The target was a proteophosphoglycan from Alphaproteobacteria.

Target sequence: MNKAPFFINAQCEWYYKESKITRHSMVKLFSTILVRDDDDTYHLRTPVEDVLVEVKDVPYMITEMFVTNKKNLSYICFKTNVDFSLILGRKNPLWLEKKDSSKELIPYVLVKKGLIAKVSRSVYYQLVELLEVKKINNTLHNGLYSGKEFFVLDKPSSRHKYLSLD

Starting minibinder sequence: MSRREEFRKAVEIFEKYPEGVEEAERIVNTLNEMLNMPDDSEDEEAFDYFMKFYIRWFVSKMPDEIDSEDLEEVYRILGL

Structure prediction before any mutation:
Amino acid sequence: MNKAPFFINAQCEWYYKESKITRHSMVKLFSTILVRDDDDTYHLRTPVEDVLVEVKDVPYMITEMFVTNKKNLSYICFKTNVDFSLILGRKNPLWLEKKDSSKELIPYVLVKKGLIAKVSRSVYYQLVELLEVKKINNTLHNGLYSGKEFFVLDKPSSRHKYLSLD
Amino acid sequence: MSRREEFRKAVEIFEKYPEGVEEAERIVNTLNEMLNMPDDSEDEEAFDYFMKFYIRWFVSKMPDEIDSEDLEEVYRILGL
């Protein structure tokens, strides 16, 4: 199998042939053509080019969050390390994964079909301050409201439940 | 001539072709955006790769429209 010329590390930093790509604007441009196939391989893809990208975990990181209020509802908004903005909701759900090596729970967000962001530690701590309680099937759960949607944040899930969402 | 200037000359040759072809216009705009980024030798290899990547993509969208002489000149300038 050919070695991928591009690598995205666990901190979502990009490398080409082991040299870090340091210009943010260049990483941002390249991220617009990144895709993930059903076999969990990542590619920079155009109609005529297809270049493999090795990704350690996920290609994006949520580095900022803020809350906005509209029509008496609060929405949680995220910004990625490549300046992509999204609203926590049905199209961009959030879930926890338990990491085997550390037993740590890490939140992830679906950015677009097949492409996932890891929530940074600093944003995760901000989310914890927003936790509310909802009763679901006679069980109390800690989670986050964004608009009318509630996202459970007290038990792990897995990304495969989300990777096919459009 | 620096590598950046070689790319600028190549893009200049191509700029007359994409008018009215939306995807080709977007590719040229991307090439110019990259050329307007601050120079940074730490990621020069990645920059070179992506400029060539987008140049090849542009050529693929204009297969019959680019004069063969212009295409040969661009490839000569870039050493392709």
């Amino acid at each position: 199998m050919n070695k991928a010329p591009f690598f995205i590390n666990a901190q979502c930093e990009w490398y080409y042939k082991e040299s870090k790509i340091t210009r943010h604007s260049m990483v941002k441009l390249f991220s617009t053509i990144l895709v993930r196939d059903d076999d969990d391989t990542y590619h920079l893809r155009t109609p005529v080019e297809d270049v493999l990208v090795e990704v350690k975990d996920v290609p994006y990181m949520i580095t900022e969050m803020f809350v906005t209020n509209k029509k008496n509802l609060s929405y949680i908004c995220f910004k990625t390390n490549v300046d992509f903005s999204l609203i926590l909701g049905r199209k961009n759900p959030l879930w926890l994964e338990k990491k085997d090596s550390s037993k740590e729970l890490i939140p992830y967000v679906l950015v677009k079909k097949g492409l996932i962001a890891k929530v940074s530690r600093s944003v995760y701590y901000q989310l914890v301050e927003l936790l509310e309680v909802k009763k679901i099937n006679n069980t109390l759960h800690n989670g986050l409201y964004s608009g009318k949607e509630f996202f459970v944040l007290d038990k792990p899930s897995s990304r495969h439940k989300y990777l096919s969402l459009d | 001539m620096s590598r950046r200037e070689e790319f600028r000359k190549a893009v200049e040759i191509f700029e007359k072709y994409p008018e009215g072809v939306e995807e080709a216009e977007r590719i040229v705009n991307t090439l110019n955006e990259m050329l307007n980024m601050p120079d940074d030798s730490e990621d020069e290899e990645a920059f070179d790769y992506f400029m060539k990547f987008y140049i090849r993509w542009f050529v693929s969208k204009m297969p019959d429209e680019i004069d063969s002489e212009d295409l040969e000149e661009v490839y000569r300038i870039l050493g392709l």

All structures and mutation effects described here were computed, and none was measured by experiment.

## Step 1: Positions 34 and 43

The binder mutations M34G and D43R were predicted to be severely damaging, so the starting sequence remained the working design. Binder Met34 had rested against target Leu29. Binder Asp43, in a loop, had hydrogen-bonded to the backbone of target Thr22 and Arg23 and to the Thr22 side chain, while forming a salt bridge with Arg23. The mutant could not be placed reliably on the target. Arginine probably brought charge repulsion, although glycine may also have cost packing and helix stability.

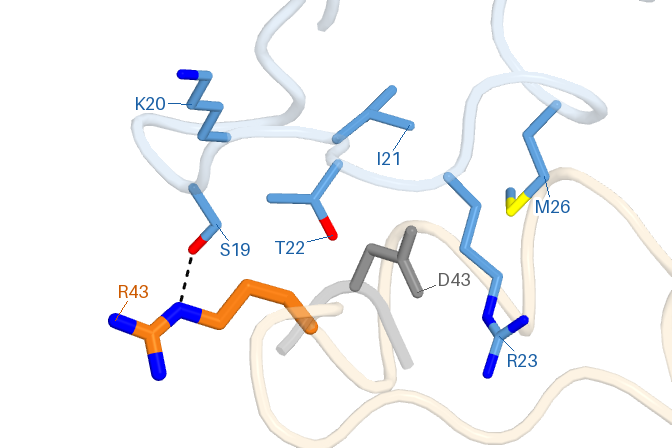
D43R is shown with the old side chain in gray, the new one in orange, and target residues including Thr22 and Arg23 in blue. In every panel, a dashed line is a polar contact in that particular model; some don't hold up in repeat predictions, and the text doesn't count them.

## Step 2: Two phenylalanines of helix 3

F47E and F50M were predicted to be tolerated, but offered no clear gain and were not kept. Binder Phe47 had lain against target Arg23 and Met26; glutamate preserved the Met26 contact and formed a salt bridge with Arg23. At binder position 50, methionine still touched target Phe30 but lost Phe6. The new charge pair may have compensated for reduced aromatic packing.

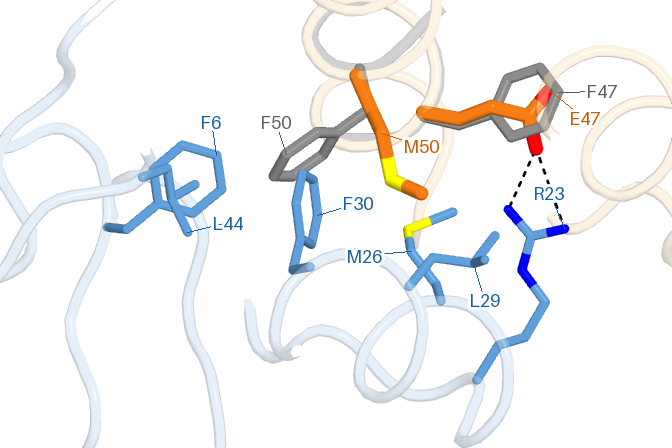
F47E and F50M are shown with target Phe6, Arg23, Met26 and Phe30.

## Step 3: Two charged side chains

With D43A and R56M, the design ranked far lower and was discarded. No dependable bound arrangement emerged. Alanine lacked the carboxylate that binder Asp43 had presented to target Thr22 and Arg23, and methionine could not reproduce the salt bridge from binder Arg56 to target Glu49. Together with step 1, this suggested that Asp43 was an anchor, although neither step changed it alone.

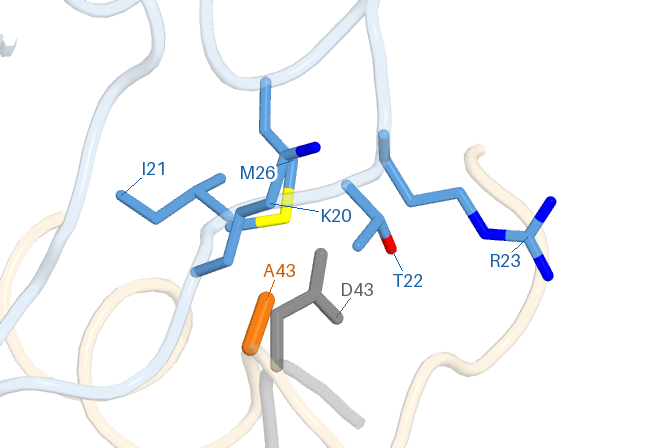
D43A is shown beside target Ile21, Thr22, Arg23 and Met26.

## Step 4: Positions 33 and 47

E33I and F47W left the ranking essentially unchanged, and the working design stayed as it was. Binder Glu33 had leaned on target Leu29, which isoleucine only grazed. Tryptophan at binder position 47 met target Arg23 and Met26 just as phenylalanine had, so the larger ring found no new partner.

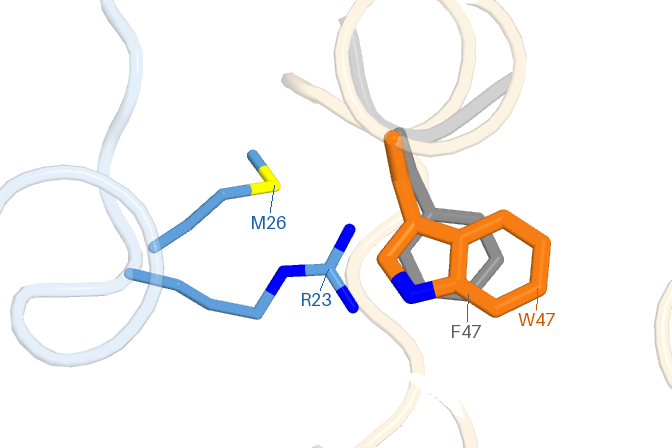
F47W is shown with target Arg23 and Met26.

## Step 5: An amide and a leucine

D40N and F50L were predicted to boost binding, and both entered the working design. Binder Asn40, like the aspartate before it, hydrogen-bonded to target Thr22 and lay against Arg23, so those contacts did not require a charge. Binder Leu50 kept target Phe30 and exchanged Phe6 for Leu29. Its branched side chain may have fitted this hydrophobic patch better, but the gain could not be assigned to either mutation alone.

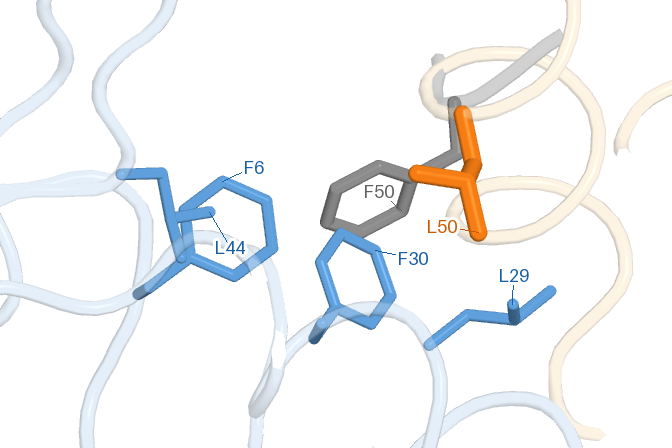
F50L is shown among target Phe6, Leu29, Phe30 and Leu44.

## Step 6: Leucines at positions 33 and 39

E33L and D39L made the design much less likely to bind, by the model, and were dropped. Binder position 33 lost its glancing contact with target Leu29. Binder Leu39 brushed target Arg23, as aspartate had, and also Met26. Nearby, binder Asp43 lost its salt bridge to target Arg23, and binder Asn40 its packing there. This disturbance of the loop perhaps outweighed a new contact between binder Tyr49 and target Val51 and the separation of binder Arg4 from the like-charged target Arg23.

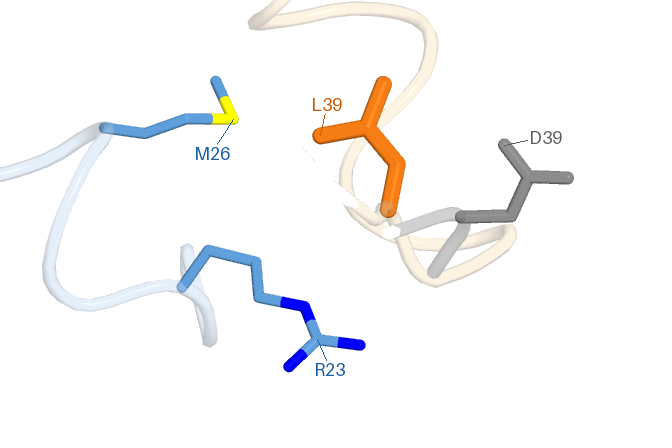
D39L is shown near target Arg23 and Met26.

## Step 7: Loop positions 37 and 40

The pair M37Y and N40E was predicted to diminish binding and was not adopted. Binder Tyr37 retained methionine's contacts with target Ser25 and Met26, reached Arg23 and hydrogen-bonded to the Ser25 backbone. Binder Glu40 gave up the hydrogen bond to target Thr22 for a salt bridge with Arg23. That arginine, however, lost its salt bridges to binder Asp43 and Glu44 and its packing with binder Phe47. The new interactions seemed to come at the expense of existing ones.

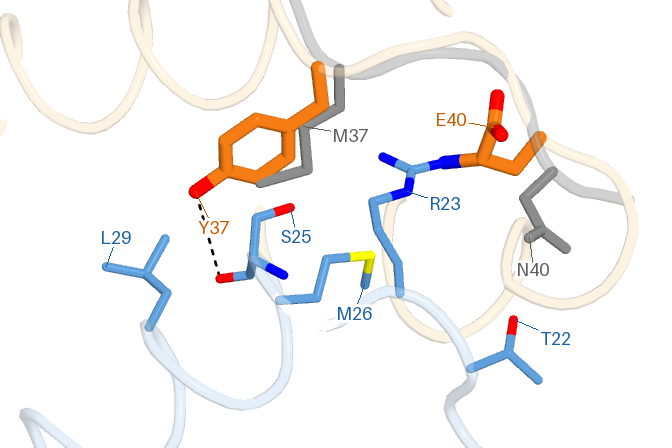
M37Y and N40E are shown with target Thr22, Arg23, Ser25 and Met26.

## Step 8: The rings at positions 53 and 57

F53Y and W57I were predicted to be harmless but no improvement, and were set aside. Binder Tyr53 kept phenylalanine's packing with target Ile33 and Thr46, though not Glu49. Binder Trp57 had covered target Thr46 and Pro47, whereas isoleucine only skimmed Pro47, and binder Ser60 parted from target Val48. Gains elsewhere may have balanced these losses: binder Ala46 and Tyr49 reached target Phe30, and that tyrosine hydrogen-bonded to target Glu49.

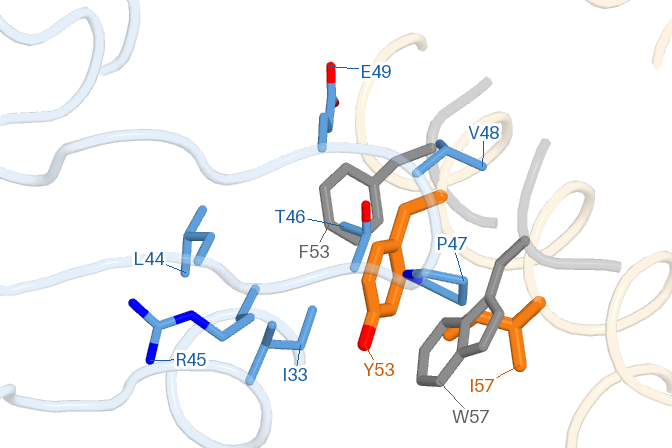
F53Y and W57I are shown with target Ile33, Thr46, Pro47 and Glu49.

## Step 9: Two small residues of helix 3

A46M and S60L were predicted to be very harmful, and neither was retained. Binder Ala46 had sat against target Tyr16 and Ile21, and binder Ser60 against target Val48. The mutant complex was too uncertain for its contacts to be read. One plausible cause was that methionine overfilled a space suited to a methyl group, though the leucine could also have contributed.

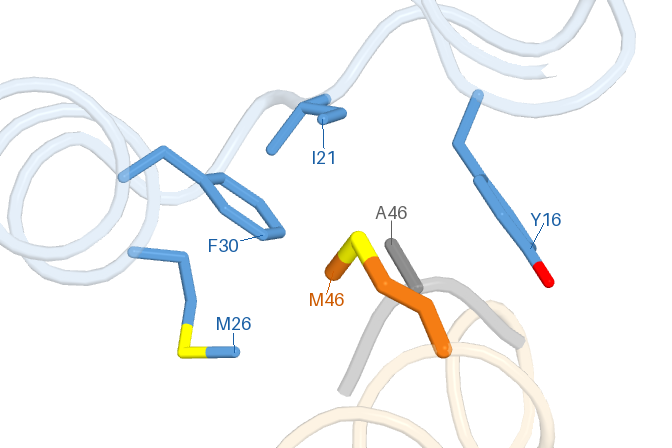
A46M is shown among target Tyr16, Ile21, Met26 and Phe30.

## Step 10: Aromatics at positions 56 and 60

The variant carrying R56Y and S60W ranked lower and did not replace the working design. Binder Tyr56 made only faint contact with target Val48 and Glu49, where arginine had formed a salt bridge with the glutamate. Binder Trp60 kept serine's contact with target Val48 and added Pro47. The extra nonpolar contact apparently did not repay the lost charge pair.

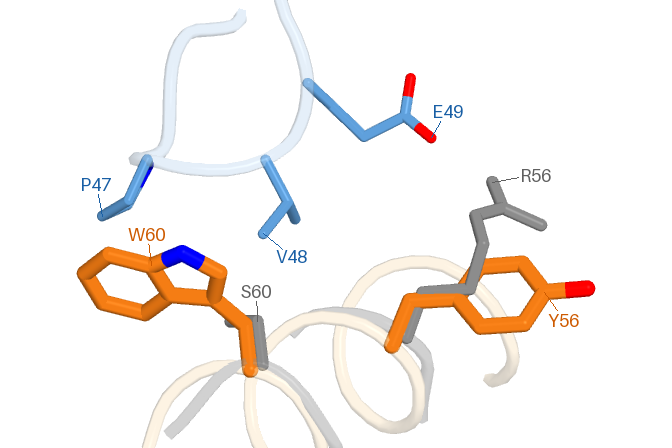
R56Y and S60W are shown beside target Pro47, Val48 and Glu49.

## Step 11: Positions 47 and 57

F47Y and W57M were predicted to be neutral and were not carried forward. Binder Tyr47 met target Arg23 and Met26 as phenylalanine had. Binder Met57 kept target Thr46 but lost Pro47, and binder Ser60 lost target Val48. In possible compensation, binder Asp43 touched target Met26, while binder Tyr49 reached target Phe30 and hydrogen-bonded to target Glu49. As in step 8, the tryptophan appeared replaceable.

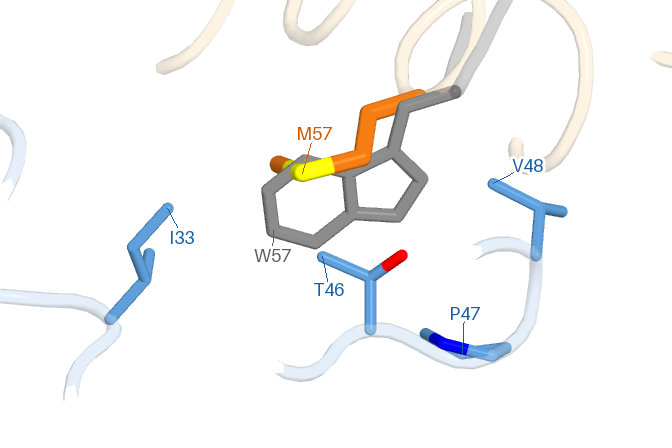
W57M is shown with target Ile33, Thr46, Pro47 and Val48.

## Step 12: Nonpolar residues at positions 33 and 40

E33F and N40M were predicted to diminish binding sharply and were rejected. Binder Phe33 settled against target Ser25 and Leu29, where glutamate had scarcely reached Leu29. Binder Met40 stayed against target Arg23 but lost the hydrogen bond to target Thr22, which now bonded to binder Glu42. Target Arg23 also lost its salt bridge with binder Glu44 and its packing with binder Phe47. As in step 7, a longer residue at binder position 40 may have unsettled the loop.

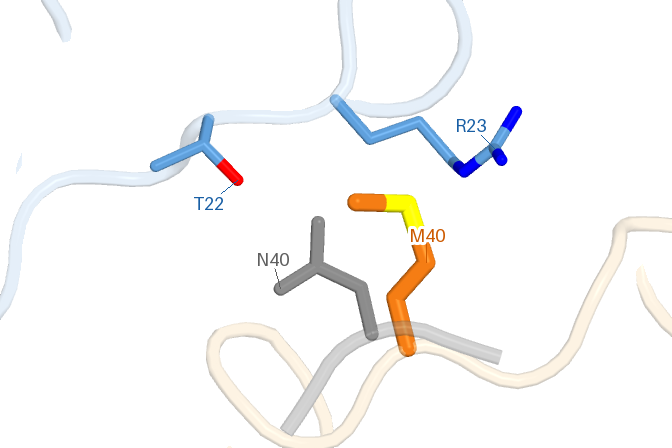
N40M is shown beside target Thr22 and Arg23.

## Step 13: Two glutamates

E23F and E44D left the design less likely to bind, by the model, and were not kept. Binder position 23 had no persistent target contact with either side chain, and binder Asp44 preserved glutamate's salt bridge to target Arg23. The contacts did not explain the decline.

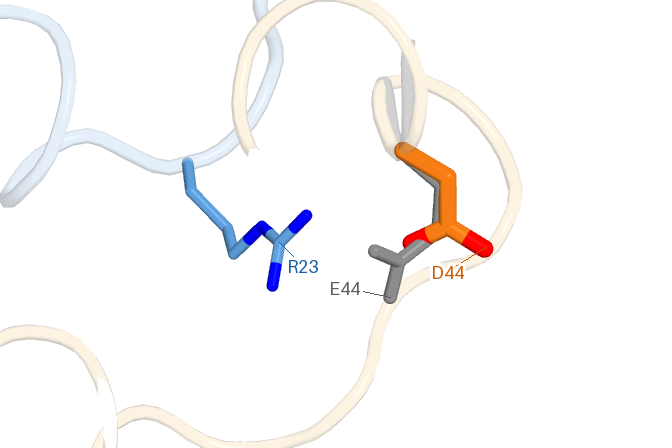
E44D is shown with target Arg23.

## Step 14: Glycine and alanine in helix 3

E45G and Y49A were predicted to be highly advantageous, and both joined the working design. Binder Glu45 had lain against target Tyr16 and formed a salt bridge with Lys17; glycine merely grazed Tyr16. Binder Ala49 kept tyrosine's contact with target Tyr16 but lost Phe6.

Elsewhere, binder Ala46 gained target Phe30, binder Phe53 exchanged target Thr46 for Val51, and binder Glu44 lost its salt bridge to target Arg23. Removing bulk may have let the helix seat better on the hydrophobic surface, although the contacts explained so large a gain only in part, and neither mutation was tested alone.

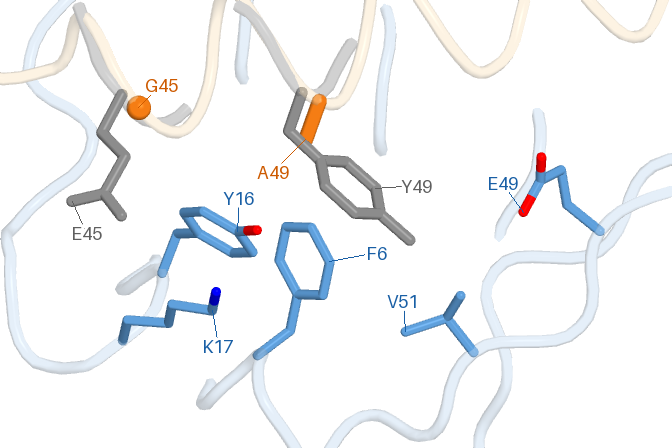
E45G and Y49A are shown with target Phe6, Tyr16, Lys17 and Val51.

## Step 15: Positions 53 and 64

F53M and D64R ranked about level with the working design, which was retained. Binder Met53 kept the ring's contacts with target Leu44 and Glu49 but lost Ile33 and Val51. Binder position 64 made no lasting target contact before or after. Binder Glu44 regained its salt bridge to target Arg23, possibly offsetting the reduced packing.

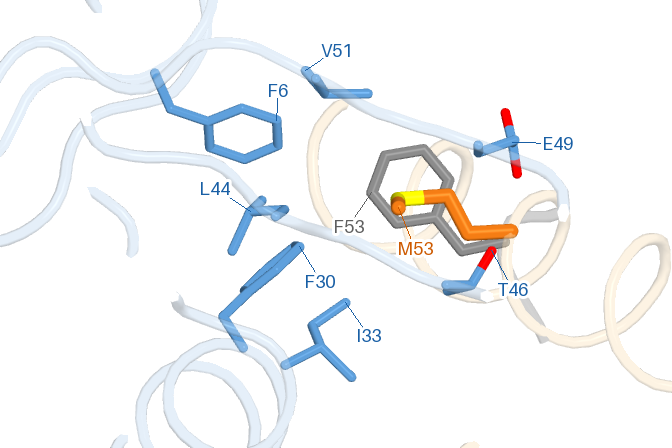
F53M is shown among target Ile33, Leu44, Glu49 and Val51.

## The resulting design and the target's preferences

The best design overall carried D40N and F50L from step 5 and E45G and Y49A from step 14, and it ranked far higher than the start.

Final sequence: MSRREEFRKAVEIFEKYPEGVEEAERIVNTLNEMLNMPDNSEDEGAFDALMKFYIRWFVSKMPDEIDSEDLEEVYRILGL

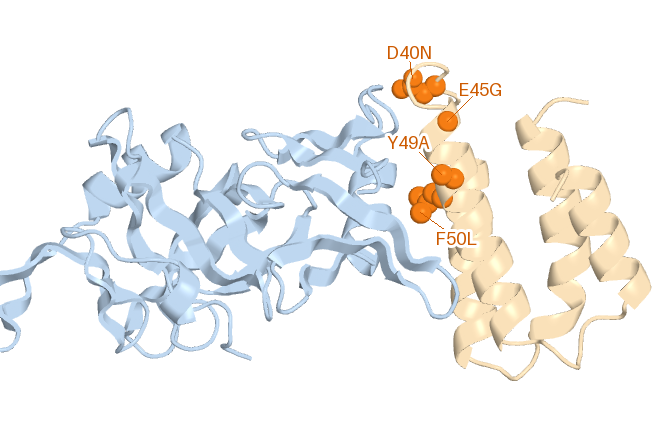
The whole final complex is shown with the target in pale blue, the binder in pale orange, and the side chains that differ from the start as orange spheres.

The predictions favored a binder loop with short polar side chains facing target Thr22 and Arg23. Binder Asp43 supplied hydrogen bonds and a salt bridge there, supported by asparagine or aspartate at position 40. Nearby, binder Met34 and Met37 covered target Leu29, Ser25 and Met26.

Along binder helix 3, the predictions favored small residues at positions 45, 46 and 49, facing target Tyr16. These were followed by hydrophobic side chains: leucine at 50 against target Leu29 and Phe30, and phenylalanine at 53 against target Ile33, Leu44 and Val51, with tyrosine or methionine tolerated. Arginine at binder position 56 complemented target Glu49. Binder positions 47 and 57 were permissive, the former accepting aromatics or glutamate and the latter several nonpolar residues.

Because mutations came in pairs, the preferences at single positions remained inferences. On that basis, the predictions argued against removing the binder's Asp43 carboxylate or Arg56 charge, placing hydrophobic residues at 39 or 40, lengthening residue 40, and adding bulk at 46 or 60. Added contacts were not favored when they displaced the existing network around target Thr22 and Arg23.